A protein surface that mixes exposed aromatic rings with acidic and basic side chains poses an awkward problem: a binder has to cover the greasy parts without leaving buried charges unpaired. The site here, on a 4'-phosphopantetheinyl transferase from Actinomycetes, is such a surface. All the structures and binding effects below were computed, not measured.

The target sequence: MVTTAHPGLFSGLLPNSVVVAESSDDEGARPLWPEEAAVIDRAVEKRRREFATVRSLARGCLGRLGVAPAPILPDADRAPRWPAGIVGSMTHCDGMRAAAVARVGSVVGIGIDAEPDQPLPDGLLDFVSVPLERGPLAALAVRRPDVSWDRLLFSAKESVFKTWFPVTRRWLDFSDCAVEFDPNRGTFLATLLVPDGDAMQTMSGRWASSSVAGRALLGTAITVS

The starting design, a helical minibinder of 63 residues: MSEREKISKKLRRILDSLPLSDESLRKLYKEAKDNPLLKALFKELEKEYEEEVKEVIEEVEKE

In silico complex, binder last:
Amino acid sequence: MVTTAHPGLFSGLLPNSVVVAESSDDEGARPLWPEEAAVIDRAVEKRRREFATVRSLARGCLGRLGVAPAPILPDADRAPRWPAGIVGSMTHCDGMRAAAVARVGSVVGIGIDAEPDQPLPDGLLDFVSVPLERGPLAALAVRRPDVSWDRLLFSAKESVFKTWFPVTRRWLDFSDCAVEFDPNRGTFLATLLVPDGDAMQTMSGRWASSSVAGRALLGTAITVS
Amino acid sequence: MSEREKISKKLRRILDSLPLSDESLRKLYKEAKDNPLLKALFKELEKEYEEEVKEVIEEVEKE
Repeated sequence: MVTTAHPGLFSGLLPNSVVVAESSDDEGARPLWPEEAAVIDRAVEKRRREFATVRSLARGCLGRLGVAPAPILPDADRAPRWPAGIVGSMTHCDGMRAAAVARVGSVVGIGIDAEPDQPLPDGLLDFVSVPLERGPLAALAVRRPDVSWDRLLFSAKESVFKTWFPVTRRWLDFSDCAVEFDPNRGTFLATLLVPDGDAMQTMSGRWASSSVAGRALLGTAITVS
Repeated sequence: MSEREKISKKLRRILDSLPLSDESLRKLYKEAKDNPLLKALFKELEKEYEEEVKEVIEEVEKE
């Protein structure tokens, strides 16, 4: 199991109060608790390995906060159930597994997402974007063609949802949010296009583009304080 | 639930959530034949789960 602070995709994307761990493979995964294994027992083998690796990383992070290992099970809405007083987020893609956790108080919500640095399939950009995003996104693709900005937009909106849903328990569609990137600072601002009650009407995040174990990957991260 | 909301939930559930089973892959493959967005989603899964998706396609096509 890898729970170290090595430079990685999420390095520098989260405040120091957030403990993060990532792995490029499943070789260090610890066995799942029986309850966790039951959740995933019908999934294809690769998904079961990913699930186990992410939970191993998350428990390692929790150990660094002084939290005893326990099963991390989905709740009724399929969001991960964290121990009392803890917020966290888990993500995976080909070549990346990651978990981030913190004690409530320093942050009240966390969302992370990892993606391959490759374009979205045809049709998905129009589905996940809103019109006001498309001109700026096209301009970014010209200025910085080394980044798949459509994929990064999708990643940012996944991080928004993963931050927002555990706090609000309300569905948020891709079209309910607009994202603006700063390519030089490695940041983004998400603005909800639906009422939130002010606290989460805007959310600030960070993004990265990095090669990890020979794979070009994108990462996004949001914390809400 | 609207068609848009169904597709959005599939995107969020499949890419970052709980179990991706042979049964769910079969259902998605069949649904994707008539829906271009679901076809794009299935292509994403095929890239990540190449062997598992190939097995599902072969089994469905035998039926």

The binder's first helix lay across target F127, W171 and F174, while its third passed target P121 and R151. Each trial made two substitutions in the parent sequence, meaning the best binder up to that point.

In trial 1, I7W+E52Y left the binder far less potent in the prediction. Binder W7 still rested on target F127, and Y52 added contact with target K46, but binder Y49 lost its hydrogen bond to target H92. These modest changes did not explain so large a drop.

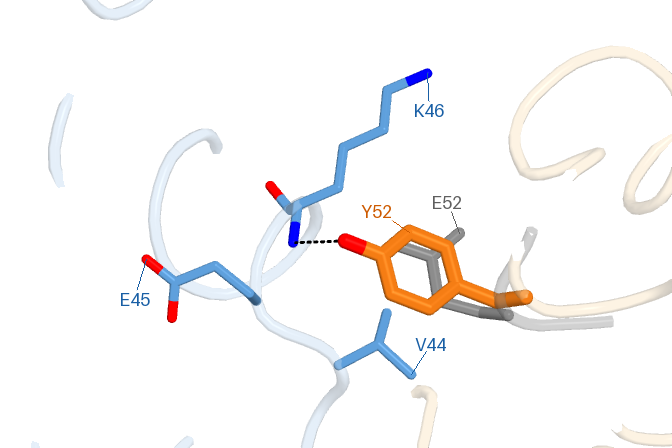
E52Y beside target V44, E45 and K46, with the old side chain gray, the new one orange and target residues blue. Dashes in these pictures mark polar contacts in a single prediction; the text follows the consensus of the predictions, so the two can differ.

The computed effect of R4E+E44D in trial 2 was severely detrimental, and the binder could not be placed reliably. Binder R4 and E44 had formed salt bridges with target D173 and R151, respectively. Reversing one charge and shortening the other side chain plausibly disrupted both.

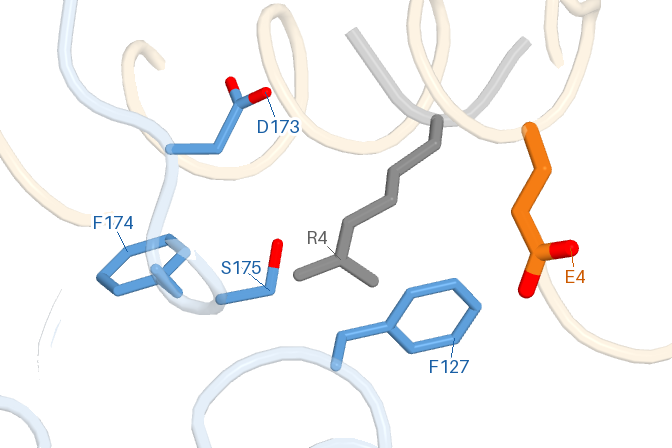
R4E with target F127, D173, F174 and S175.

With L11S+L37I, in trial 3, the binder was expected to fall far short of the parent sequence. No dependable complex emerged. Binder L11 had nestled among target L124, F127 and F174, a hydrophobic patch that a small, polar serine would probably cover poorly.

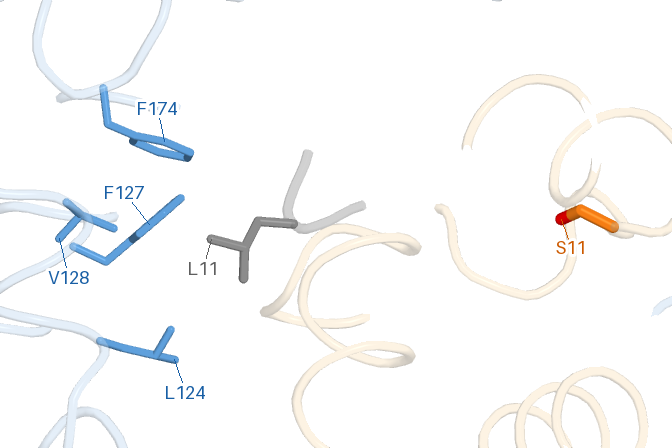
L11S, overlaid on the parent's pose, with target L124, F127 and F174.

In trial 4, D16Y+E52Q hindered predicted binding. Binder D16 had paired with target K162, whereas tyrosine only grazed target R78 and A79. Binder Q52 stayed against target V44, making the lost salt bridge the likelier cause.

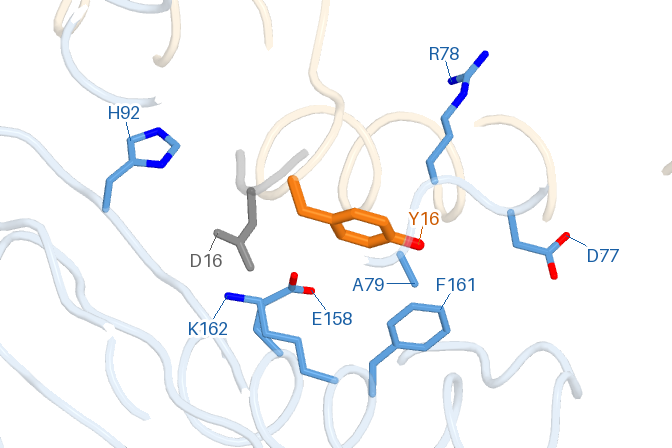
D16Y with target R78, A79 and K162.

Trial 5, P19A+A40L, made the modelled binder much less potent and left its position uncertain. Binder P19 had only brushed the target, while A40 had sat against target P121. A looser loop or a poorly fitting leucine could have been responsible.

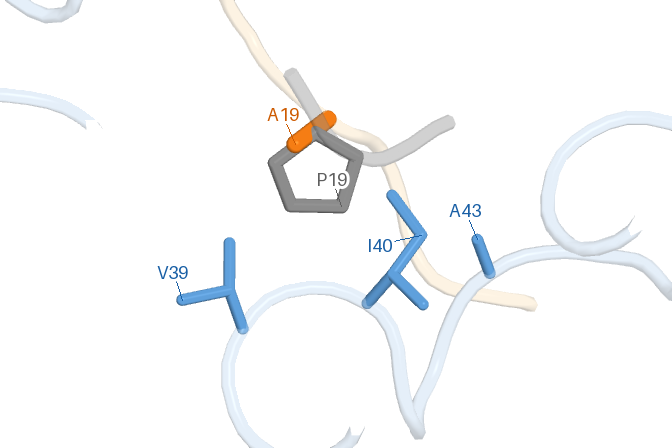
P19A, overlaid on the parent's pose, with target V39, I40 and A43.

The predicted effect of S8M+R13Y in trial 6 was strongly unfavorable. Binder M8 touched more of the target but gave up serine's hydrogen bond to target D173, and binder E5, L11 and R12 all lost contacts, suggesting crowding. Removing the positive charge of binder R13 from beside target R78 did not compensate.

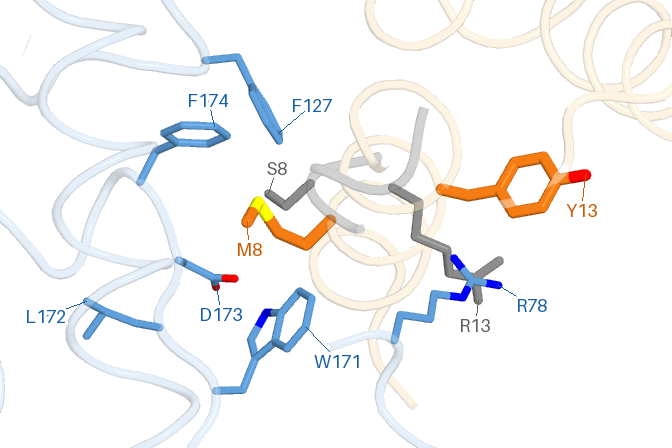
S8M+R13Y with target R78, F127, W171 and D173.

Carrying E44D+K47S in trial 7, the binder was predicted to trail the parent sequence badly, with no trustworthy placement. Binder K47 had scarcely reached the target, so suspicion fell on the salt bridge between binder E44 and target R151.

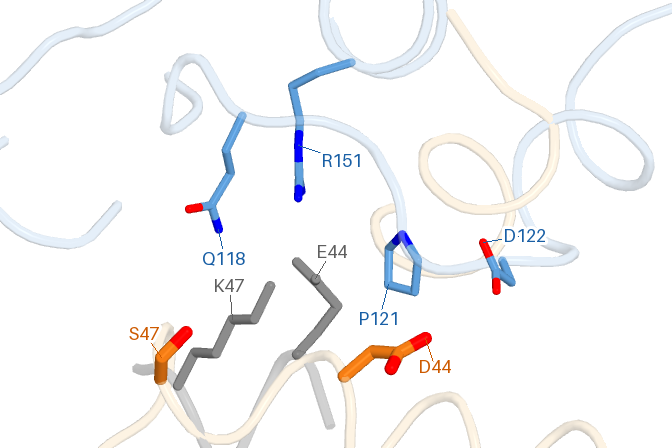
E44D+K47S, overlaid on the parent's pose, with target Q118, P121 and R151.

In trial 8, R12Y+A40M was neutral for computed binding and was not kept. Binder Y12 lost arginine's salt bridge to target E158, but still lay against target F161, W171 and F174 and hydrogen-bonded to the backbone there. Binder M40 made only glancing contact. A charge at position 12 seemed dispensable.

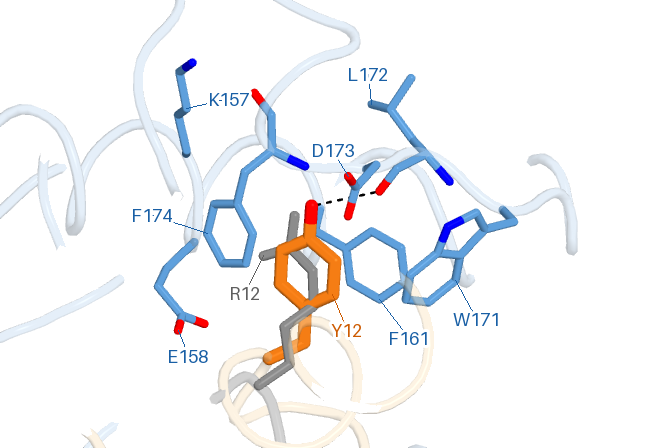
R12Y with target E158, F161, W171, L172 and F174.

R12F+E52L, in trial 9, lowered predicted potency. Binder F12 covered the same rings but, lacking a hydroxyl, could not bond to the backbone of target L172. That may have mattered, though there was another candidate: while binder L52 still met target V44, nearby binder Y49 lost contacts with target R47, E50 and H92.

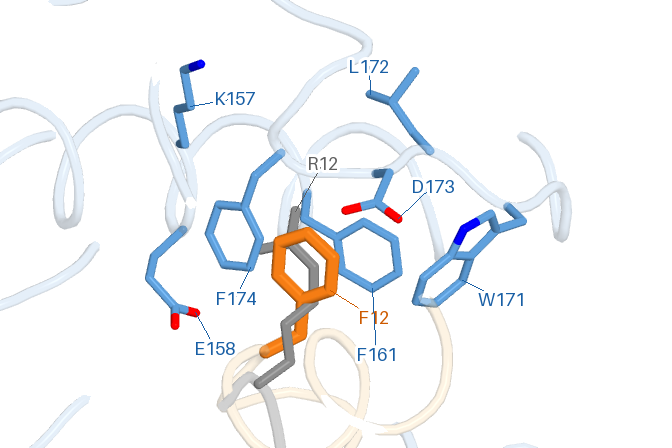
R12F with target F161, W171, L172 and F174.

The modelled effect of K9L+E44D in trial 10 was highly detrimental. Binder L9 still leaned on target W171 and D44 on target P121, but the salt bridge to target R151 was gone. Aspartate has glutamate's charge with one less methylene, so reach was probably the problem, although K9L could have contributed.

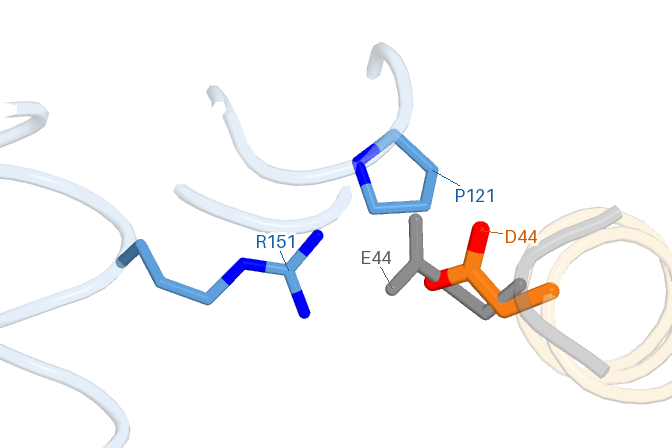
E44D with target P121 and R151.

With R12A+A40E, in trial 11, the binder was expected to perform far below the parent sequence, and its bound arrangement was unresolved. Alanine at binder position 12 could supply neither arginine's broad packing nor its side-chain hydrogen bond. Glutamate at position 40 may also have fitted poorly against target P121.

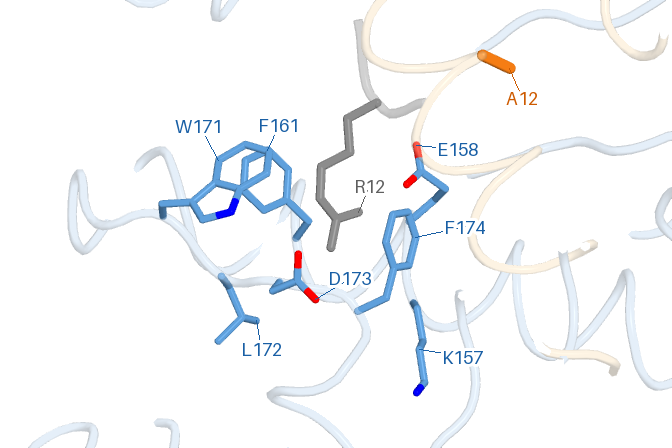
R12A, overlaid on the parent's pose, with target E158, F161, W171 and F174.

In trial 12, L18S+L37V helped predicted binding, and the variant became the parent sequence. Binder position 18 gave up packing against target F51, while target R47 gained hydrogen bonds to the backbone of binder S18 and I14, and to binder Y49. Binder V37 kept contact with target F127.

The smaller serine may have let the binder settle around target R47, though neither substitution was tested alone. The bond from binder Y49 to target H92 vanished here too, so it was apparently not essential.

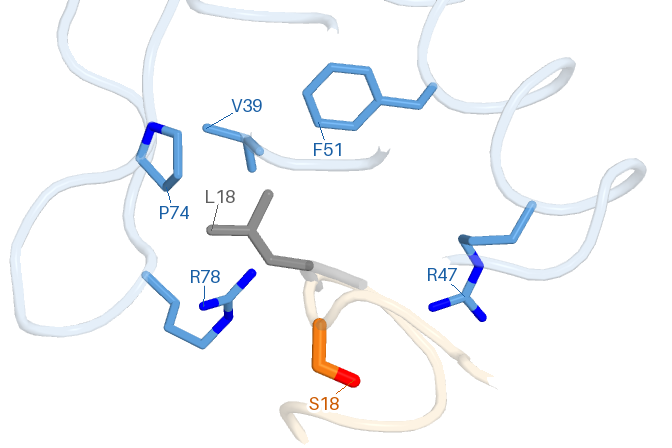
L18S with target R47, F51 and R78.

Trial 13, R4D+D16A, sharply reduced computed potency. Binder D4 still touched target F127 but lost the hydrogen bond to its backbone and the salt bridge to target D173, while binder A16 could not pair with target K162. Either loss could have been costly.

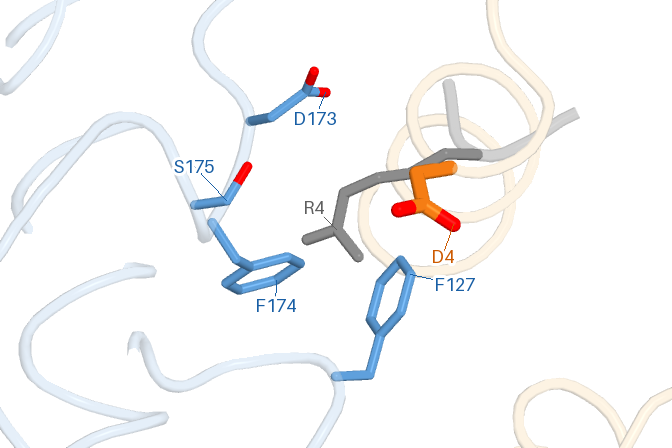
R4D with target F127, D173 and S175.

The predicted effect of R4K+S17D in trial 14 was detrimental, even though binder D17 gained a salt bridge to target R55. Binder K4 bonded to target S175 but lost arginine's links to target D173 and the F127 backbone. Positive charge alone may not replace arginine's forked set of hydrogen-bond donors.

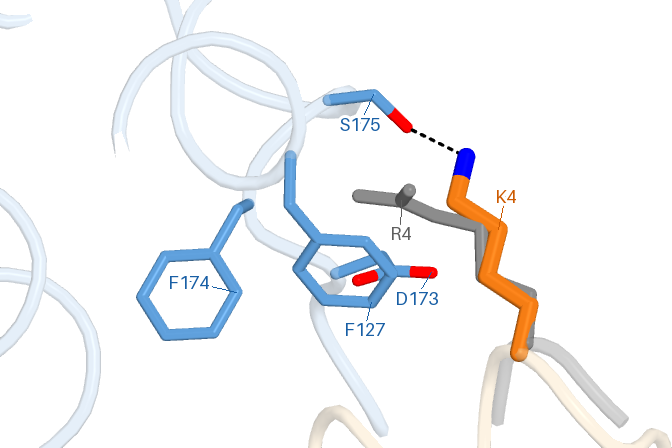
R4K with target F127, D173 and S175.

With I7M+K9L in trial 15, the binder was computed to lag far behind the parent sequence and had no convincing bound position. Binder I7 had rested on target F127, and K9 on target W171. Both replacements could in principle pack against rings, so the contacts offered no clear explanation.

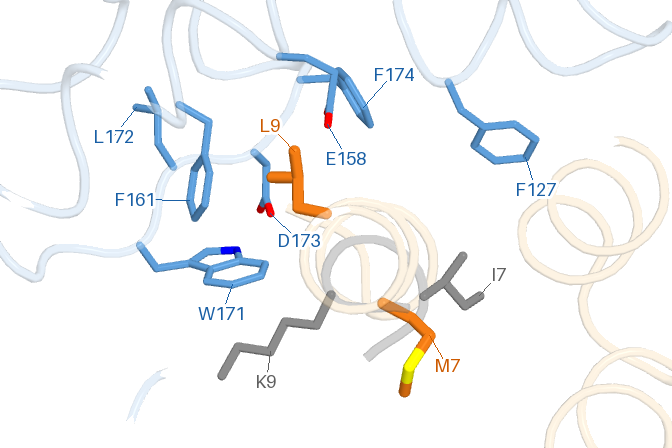
I7M+K9L, overlaid on the parent's pose, with target F127 and W171.

In trial 16, E5L+L11M greatly hindered modelled binding, leaving the complex ill-defined. Binder L11 had fitted among target L124, F127, F154 and F174, where its branched shape may suit better than flexible methionine. Replacing binder E5, which had lain against target W171, could also have mattered.

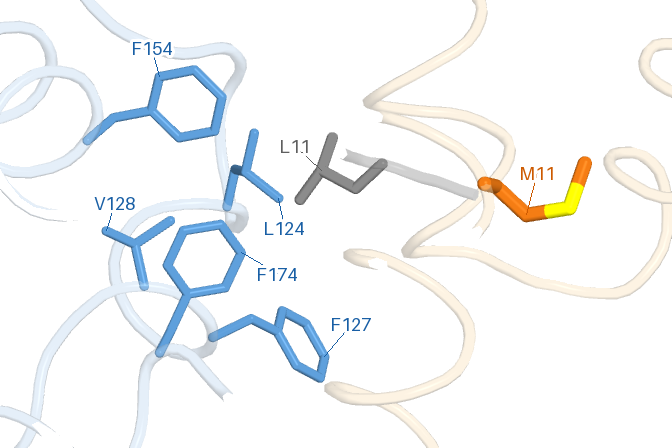
L11M, overlaid on the parent's pose, with target L124, F127, F154 and F174.

I14L+E48R, in trial 17, raised predicted potency, and both substitutions entered the parent sequence. Binder E48 had sat near the acidic target residues E50 and D94; arginine removed that repulsion and formed a salt bridge with target E115, despite approaching target R151. Binder L14 simply kept the backbone bond to target R47, so the charge reversal was the likelier contributor.

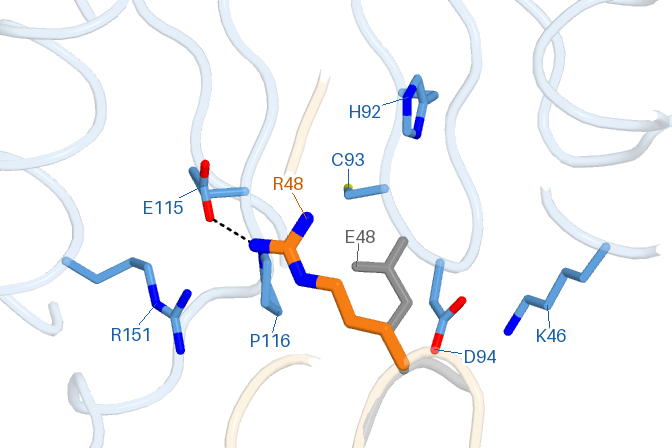
E48R with target K46, D94, E115 and R151.

The computed effect of S8T+V37I in trial 18 was neutral, and the parent sequence stayed. Binder T8 preserved the hydrogen bond to target D173, and I37 still met target F127. Binder L11 and R12 lost some packing, perhaps offset by new contacts from binder L15 and P19.

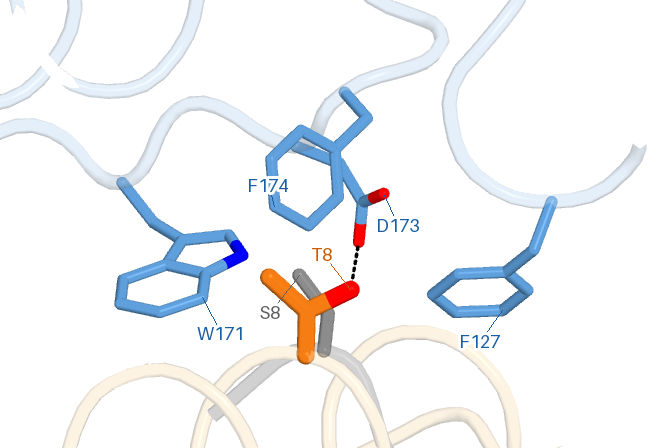
S8T with target F127, W171, D173 and F174.

The best design overall carried I14L+L18S+L37V+E48R. It was predicted to bind far better than the start, with a confidently modelled interface.

Its sequence: MSEREKISKKLRRLLDSSPLSDESLRKLYKEAKDNPVLKALFKELEKRYEEEVKEVIEEVEKE

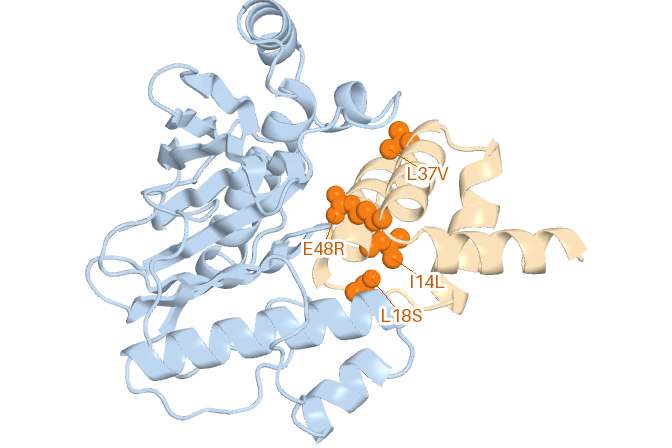
The final complex, with the target pale blue, the binder pale orange and the side chains of I14L+L18S+L37V+E48R as orange spheres.

Because substitutions came in pairs, the preferences of single positions remain inferences. On the binder's first helix, the predictions favored I7 and L11 against the hydrophobic patch around target F127, arginine at 4 and a small hydroxyl side chain at 8 for target D173, and aspartate at 16 for target K162. Binder position 12 suited a large side chain that could both cover rings and donate a hydrogen bond, as arginine and tyrosine did.

Further along the binder, they favored serine at 18 together with valine at 37, glutamate at 44 to reach target R151, and arginine at 48 (alongside leucine at 14) to meet target E115. They disfavored an acid at 4, a shorter acid at 44, much bulk at 8, and small side chains at 11 or 12. Above all, they argued against trading the binder's polar links to target D173, K162 and R151 for other contacts.